Designing a nanobody against a Brevibacterium HepT-like protein

The target is a HepT-like ribonuclease domain-containing protein from Brevibacterium.

Target sequence: MDFDRANIRTELRAILRRTQSVAATAREEFSDGTASYDIAGIAIIRLASLTERAEFAIWMKLLTKDEVLSIRATRNIVAHAGYASMDDDRFWDTVTKRVPELIERLLSSEE

Starting nanobody, numbered sequentially along the chain: ELQLVESGGGLVQAGGSLTVSCAASGFTLSRFIMHWSRQAPGKERELVATIFIFGVTKYADTVKGRFTISRDNAKNTLYLQMNSLKPEDTAMYYCARPEPRDSDKLYWGQGTQVTVSG

Predicted structure:
């Protein structure tokens, strides 16, 4: 449905803005208990939720299986296990570099 | 061509430590979920550790707290640091990558033998 696709694109852009907000802060301020860390966590949770929606199916073809599994594994740490298992340097890189590149791939493919 | 070459195995005393390595060529290691598995004589191969694309790690209960999976993206190399080794850890250790078209299938290296005496 065109309405469903517009809603998915809107959510993707909202997630991207969250990642940009994190990237605009200093890495040195990025640790558990800070606002940018919480924003990074929410960005991952929302992205993983998108991959679980039926209407996201056409975008799923633009992701590798390993990318999808890795997004969901990261969400499980953030949402369930807590940040004690998190490598903060990799989390920063994921949110400020890897996820934005992935989202831009998804957004650029809709014509 | 795709290759996975394990090294660093050997004989170690119980309670000791050993790091095994897996040099990857033909693909970028950090773009795949990577595994370490092991197979003891007469046993089925068992998954030991997994590292996901974004760095999340998971471990079998039998090695949790003792083993650490990691990677060095600049060297395109996967590692397994094994501490507090037990005779039960004696096995051939393999690194593995999912097949691109079927992530339920794994491409395996040739393995490196770890023998824990004690």
């Amino acid at each position: 449905m065109d309405f469903d696709r517009a809603n998915i694109r809107t959510e993707l852009r909202a997630i991207l803005r969250r990642t940009q907000s994190v990237a605009a802060t200093a890495r040195e301020e990025f640790s558990d208990g800070t606002a940018s860390y919480d924003i990074a966590g929410i960005a991952i949770i929302r992205l993983a939720s998108l991959t679980e929606r039926a209407e996201f199916a056409i975008w799923m073809k633009l992701l590798t299986k390993d990318e999808v599994l890795s997004i969901r594994a990261t969400r499980n740490i953030v949402a369930h296990a807590g940040y004690a298992s998190m490598d903060d340097d990799r989390f920063w890189d994921t949110v400020t570099k890897r996820v934005p590149e992935l989202i831009e791939r998804l957004l650029s493919s809709e014509e | 061509e795709l290759q996975l070459v394990e090294s660093g195995g050997g004989l170690v005393q119980a309670g000791g430590s050993l790091t095994v390595s897996c040099a990857a060529s033909g693909f970028t290691l950090s773009r795949f979920i990577m595994h370490w598995s092991r197979q003891a004589p007469g046993k089925e191969r068992e998954l030991v550790a997994t590292i996901f694309i974004f760095g999340v790690t998971k471990y079998a209960d039998t090695v949790k707290g003792r083993f650490t999976i990691s990677r060095d993206n600049a060297k395109n190399t996967l590692y397994l640091q094994m501490n507090s080794l037990k005779p039960e850890d004696t096995a051939m250790y393999y690194c593995a990558r999912p097949e691109p078209r079927d992530s339920d299938k794994l491409y395996w290296g040739q393995g490196t033998q770890v023998t824990v005496s004690g």

Every structure here, and every gain, loss or tie in binding, is computed rather than measured.

1. Problem: The first mutant combines F52L, G55A and P98R. Binder F52 rests against target L69, S70 and A73, while G55 and P98 graze target R90 and D66, respectively. True or false: mutant and starting design bind about equally? Solution: False; the mutant is predicted to bind better and becomes the baseline. L52 keeps only target S70, A55 meets target F91, and binder R98 and R31 form salt bridges with target D66 and E67, respectively. Charge pairing may outweigh the lost packing, though no mutation is tested alone.

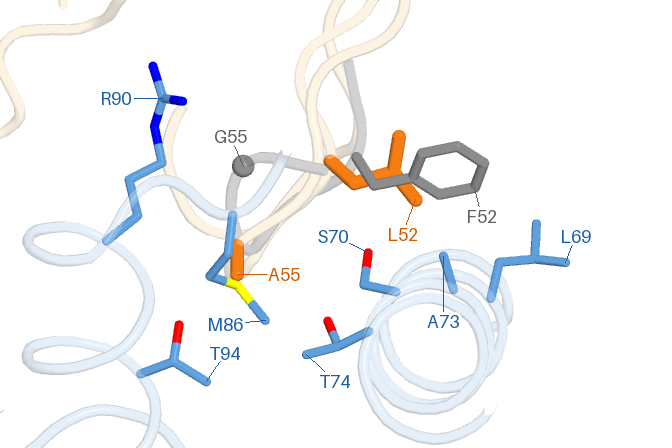
F52L and G55A near target L69, S70, A73 and R90, with old side chains gray, new ones orange and target residues blue. In every panel, a dashed line is a polar contact in that particular model; only those that persist from model to model count as bonds in the text.

2. Problem: Binder R98 pairs with target D66, close to target K65. Is R98K likely to reinforce the interaction? Solution: No, it is predicted to undermine it. Lysine keeps the salt bridge, but binder R31 loses target E67, and binder I33 loses its backbone hydrogen bond to target D66 and its contact with L69. Arginine's shape seems to matter alongside its charge.

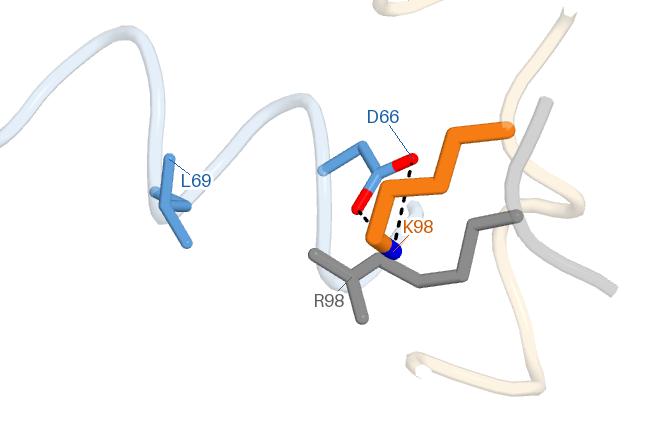
R98K beside target D66 and L69.

3. Problem: Binder R31 pairs with target E67, I33 touches target D66 and L69, and I53 lies against target D66, E67 and S70. Is a mutant with R31T, I33V and I53L at least as good as the baseline? Solution: Yes, it matches it in predicted binding, though the baseline stays. The E67 salt bridge and L69 contact go, while L53 keeps isoleucine's contacts. Relieving repulsion between binder R31 and target R105 may offset the losses.

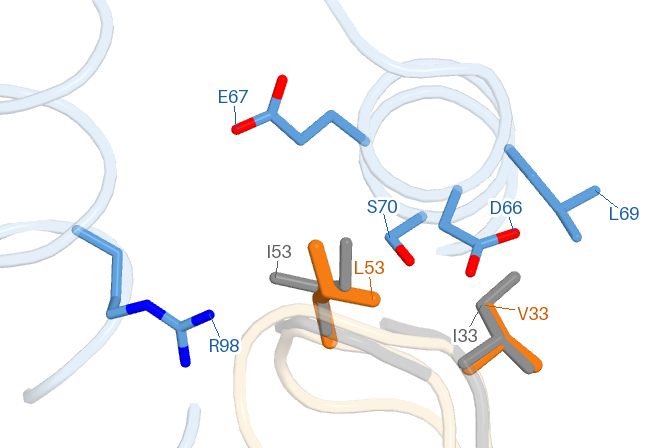
I53L and I33V beside target D66, E67, L69 and S70.

4. Problem: Binder A55 sits against target F91. Is binding preserved with A55Q? Solution: No, predicted binding drops sharply, and no reliable pose emerges. This spot in the CDR2 loop probably lacks room for glutamine.

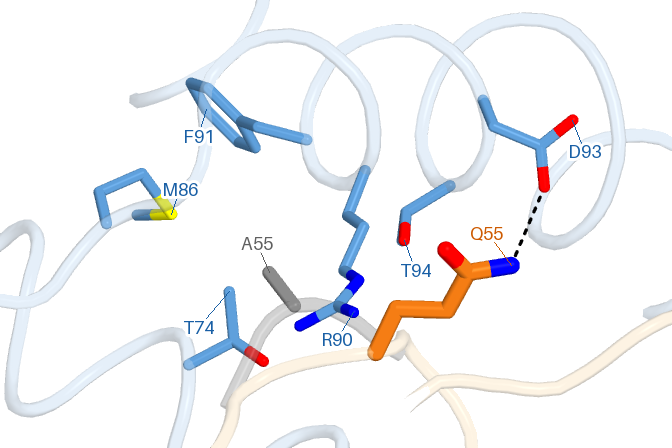
A55Q near target R90, F91 and T94.

5. Problem: I51D, F54Q and V56W all alter CDR2. I51 touches target R90; F54 meets target S70, I71, T94 and R98; V56 covers target A73, T74 and I77. True or false: binding stays about equal? Solution: False; it is predicted to be far worse, with no dependable placement. Lost hydrophobic packing or crowding by tryptophan could be responsible.

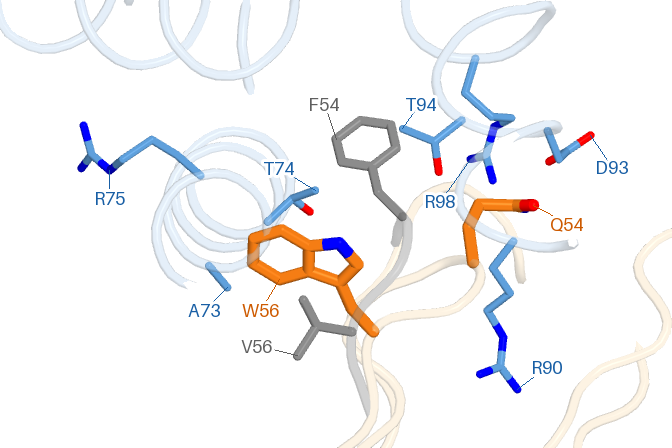
F54Q and V56W, laid onto the baseline pose, near target A73, T74, T94 and R98.

6. Problem: Binder I53 nestles against target D66, E67 and S70. Is I53Y likely to strengthen the interaction? Solution: No, it is expected to weaken it greatly. The binding mode becomes uncertain, suggesting that an aromatic ring is too bulky here.

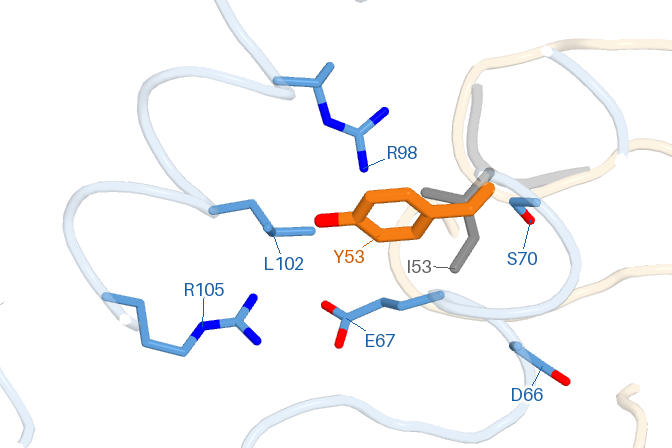
I53Y, overlaid on the baseline pose, beside target D66, E67 and S70.

7. Problem: I51E and F54N replace the binder's contacts with target R90 and with target S70, I71, T94 and R98. Does this mutant at least equal the baseline? Solution: No, it falls far short in the prediction and finds no convincing pose. Polar replacements at both positions again plausibly strip away needed hydrophobic surface.

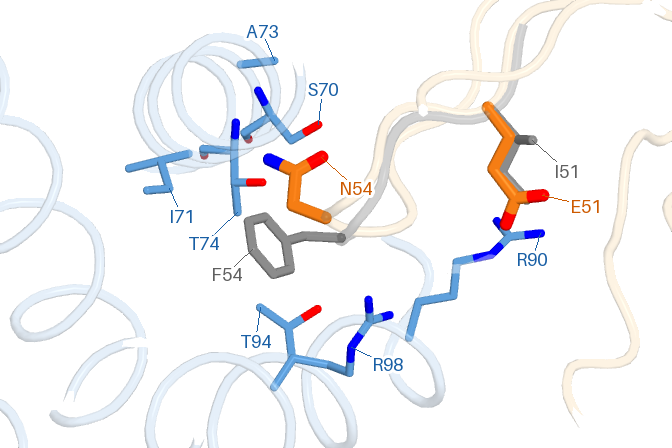
F54N and I51E, laid onto the baseline pose, near target I71, R90 and T94.

8. Problem: Binder S30 makes a backbone hydrogen bond to target R98, I33 touches target D66 and L69, and T57 brushes target R90. Does binding hold with S30Y, I33H and T57Q? Solution: No, predicted binding is reduced. Y30 leans on target R98, and H33 and Q57 add hydrogen bonds to target D66 and R90, respectively. However, packing against target L69, S70 and A73 is lost, which may cost more than the additions return.

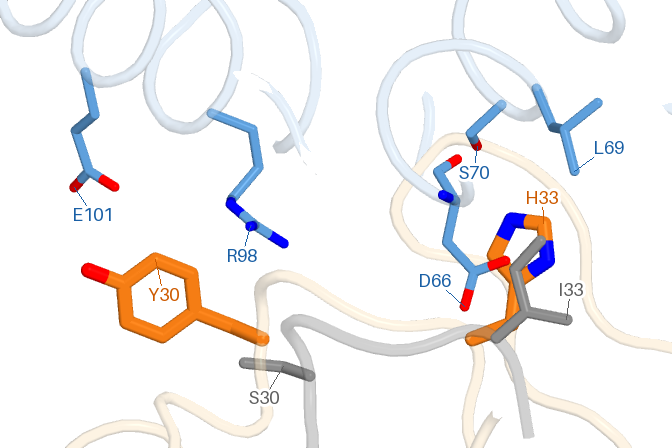
I33H and S30Y near target D66, L69 and R98.

9. Problem: S30D and A55G change the binder residues touching target R98 and F91, respectively. True or false: mutant and baseline bind about equally? Solution: False; the mutant is modelled to bind better and becomes the baseline. D30 adds a salt bridge to target R98, and binder D104 gains one with target K65. These plausibly outweigh losing the F91 contact and binder R31's bridge to target E67, although glycine may also contribute.

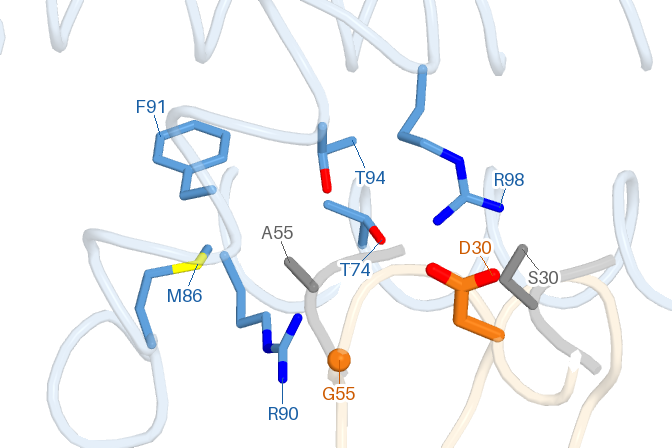
A55G and S30D near target F91, T94 and R98.

10. Problem: Binder D30 pairs with target R98, and I53 contacts target D66, E67 and S70. Are D30S and I53L likely to reinforce binding? Solution: No, a large loss is predicted. S30 keeps the backbone hydrogen bond without the salt bridge, while L53 retains the packing. Since leucine is tolerated in mutant 3, the missing charge is the likelier cause.

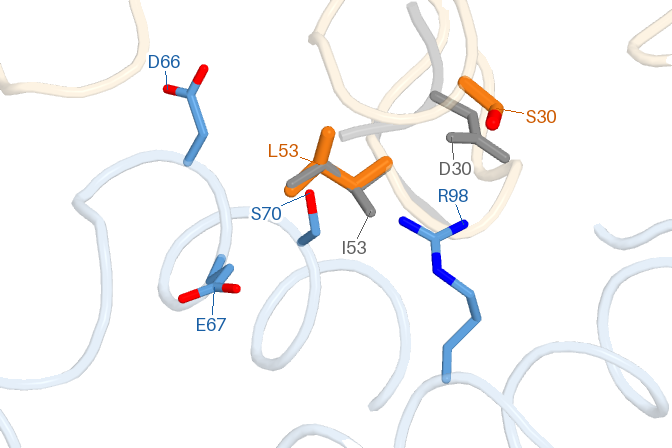
I53L and D30S beside target D66, E67, S70 and R98.

11. Problem: D30S and R98P replace the binder's salt-bridge partners for target R98 and D66, respectively. Does this mutant clear the bar set by the baseline? Solution: No, it is predicted to fall far below it, with no trustworthy pose. Removing charged anchors from both CDR1 and CDR3 probably leaves too little to orient the nanobody.

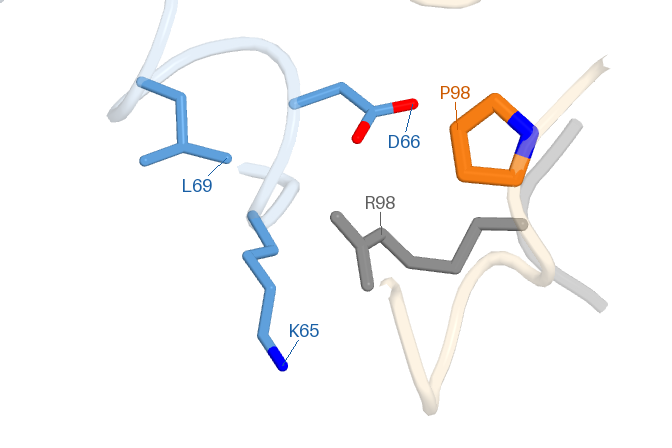
R98P near target K65, D66 and L69.

12. Problem: Binder D30 holds target R98 through a salt bridge and a backbone hydrogen bond. Is binding preserved with D30E? Solution: No, computed binding is greatly reduced. The hydrogen bond survives, but the salt bridge does not. Glutamate's extra carbon apparently puts the same charge in an unhelpful place.

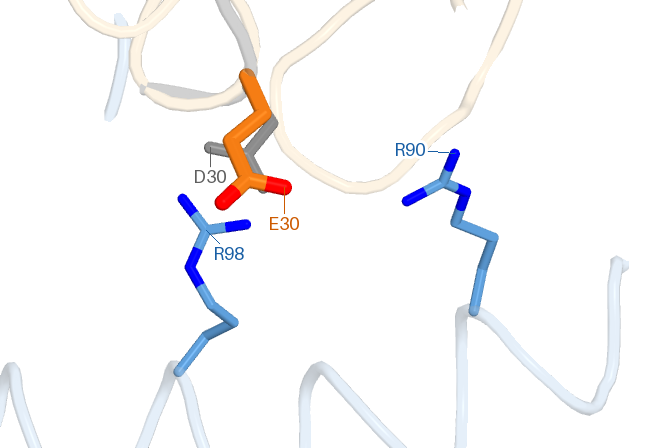
D30E near target R90 and R98.

13. Problem: Binder F32 skims target D66, I53 touches target D66, E67 and S70, and binder R98 pairs with target D66. True or false: F32D, I53V and R98G together leave binding about equal? Solution: False; predicted binding is far worse, and the pose is unresolved. Removing a positive charge while adding a negative one near target D66 may turn attraction into repulsion.

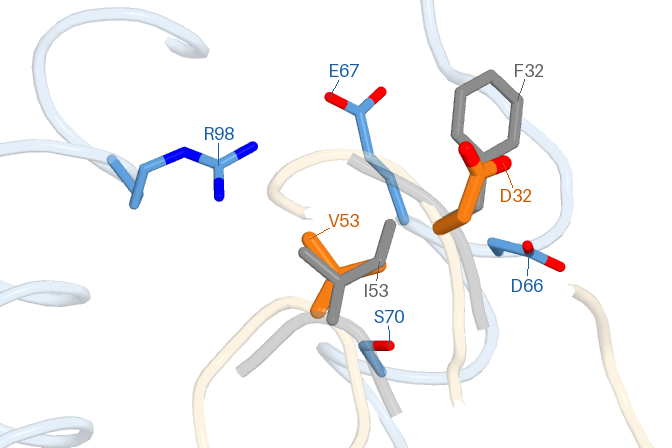
I53V and F32D near target D66, E67 and S70.

14. Problem: L52Q, I53Q and F54Y alter three binder residues gathered around target S70. Are they likely to strengthen the interaction? Solution: No, they are predicted to undermine it severely, leaving no well-defined complex. Burying more polar groups against this helical surface is probably costly, though the mutations' effects cannot be separated.

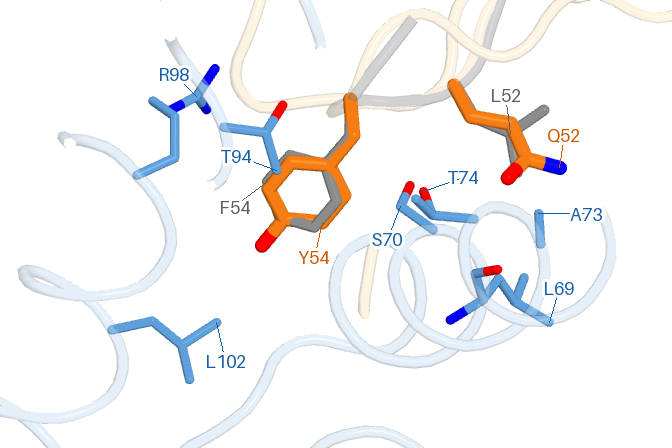
F54Y and L52Q, overlaid on the baseline pose, near target L69, S70 and T94.

15. Problem: Binder L52 touches only target S70. Does L52F at least match the baseline? Solution: Yes, it surpasses it in predicted binding and becomes the baseline. Phenylalanine, the starting residue, reaches target L69 and A73 as well as S70. Its broad ring likely covers the helix more fully.

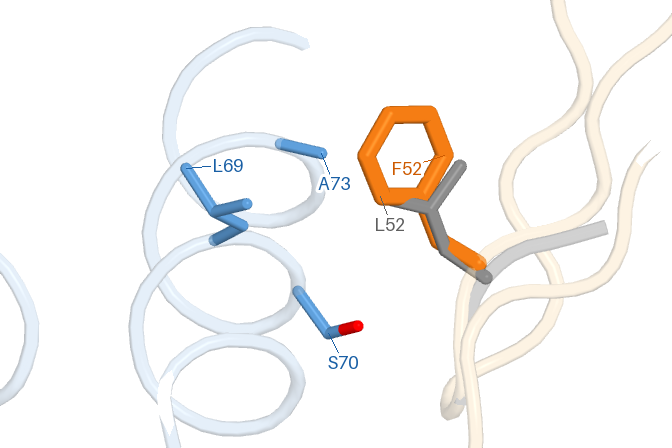
L52F beside target L69, S70 and A73.

16. Problem: Binder F32 makes only glancing contact with target D66. Is binding preserved with F32Y? Solution: Yes, predicted binding is essentially unchanged, and the baseline keeps F32. Tyrosine is just as peripheral, so its hydroxyl seems to add little.

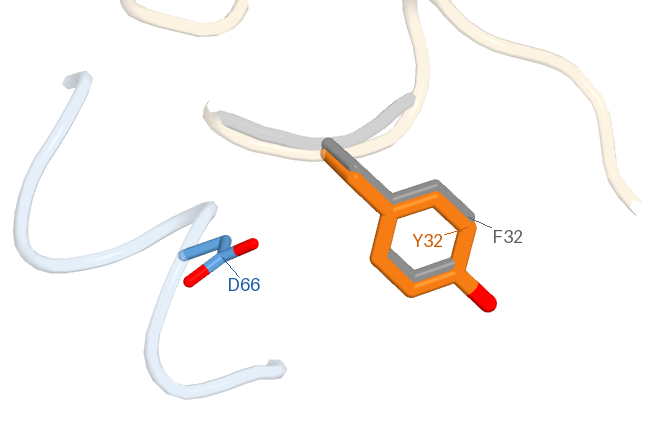
F32Y near target D66.

17. Problem: Binder I53 lies against target D66, E67 and S70, while binder R98 touches target K65 and pairs with D66. True or false: I53L with R98K binds about as well as the baseline? Solution: False; it is expected to bind far worse and cannot be placed reliably. Lysine is suspect after mutant 2, but leucine may compound the loss.

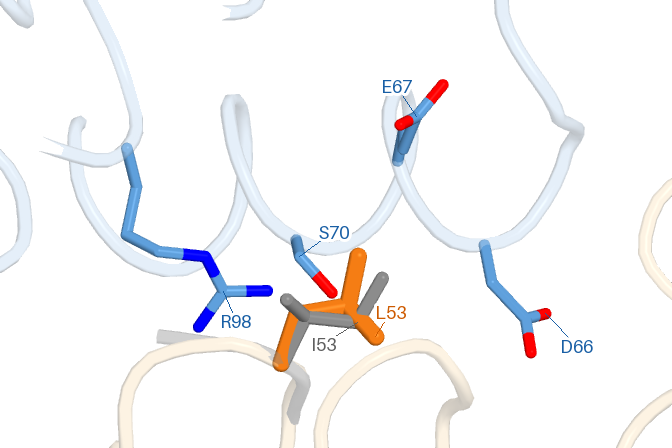
I53L, laid onto the baseline pose, beside target D66, E67 and S70.

18. Problem: Binder F52 covers target L69, S70 and A73, and I53 makes a backbone hydrogen bond to target S70. Are F52A and I53V likely to reinforce binding? Solution: No, a steep decline is predicted. A52 makes no lasting contact, V53 keeps its packing but bonds to target R98 instead of S70, and binder V56 loses target A73 and T74. Removing the ring may unseat the surrounding loop, though valine could share the blame.

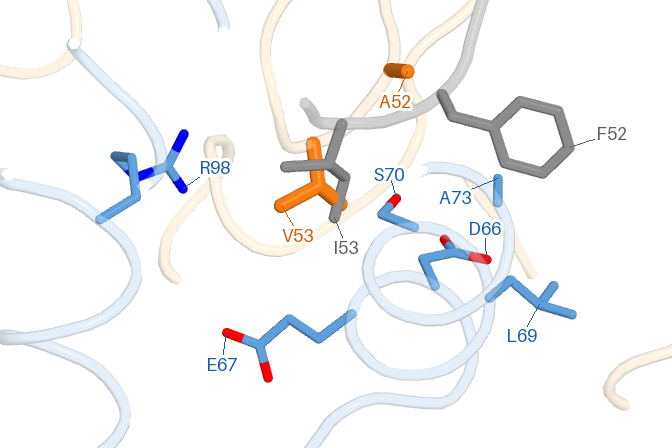
I53V and F52A near target D66, L69, S70 and A73.

The best design overall is mutant 15. It differs from the start by S30D and P98R and is predicted to bind far better.

Final sequence: ELQLVESGGGLVQAGGSLTVSCAASGFTLDRFIMHWSRQAPGKERELVATIFIFGVTKYADTVKGRFTISRDNAKNTLYLQMNSLKPEDTAMYYCARREPRDSDKLYWGQGTQVTVSG

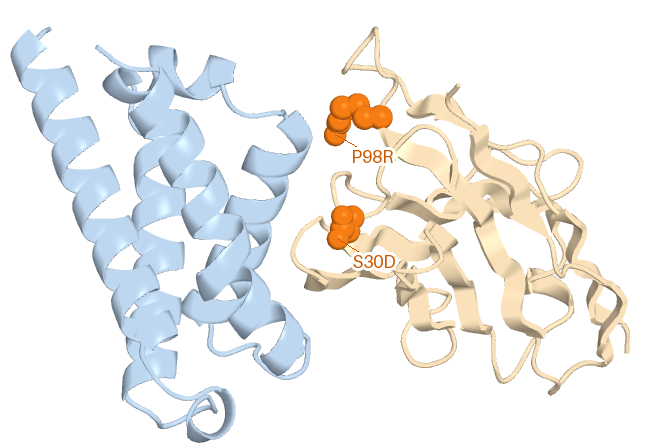
The final complex, with the target pale blue, the binder pale orange and the side chains from S30D and P98R as orange spheres.

For this target, the predictions favor a hydrophobic CDR2 lying against its helices. Binder F52 spreads a ring over target L69, S70 and A73, and I53 fits against target D66, E67 and S70. Binder F54 reaches target I71, T94 and R98, while V56 covers target A73, T74 and I77, although these two positions change only alongside others. From CDR1, I33 adds contact with target D66 and L69.

Around that core, the predictions favor precisely placed charges: aspartate at binder position 30 for target R98, and arginine at binder position 98 for target D66, accompanied by binder D104 pairing with target K65. Binder position 32 accepts phenylalanine or tyrosine. The predictions argue against a large ring at 53, a long side chain at 55, multiple polar replacements across 51 to 54, and even the mild-looking swaps D30E and R98K.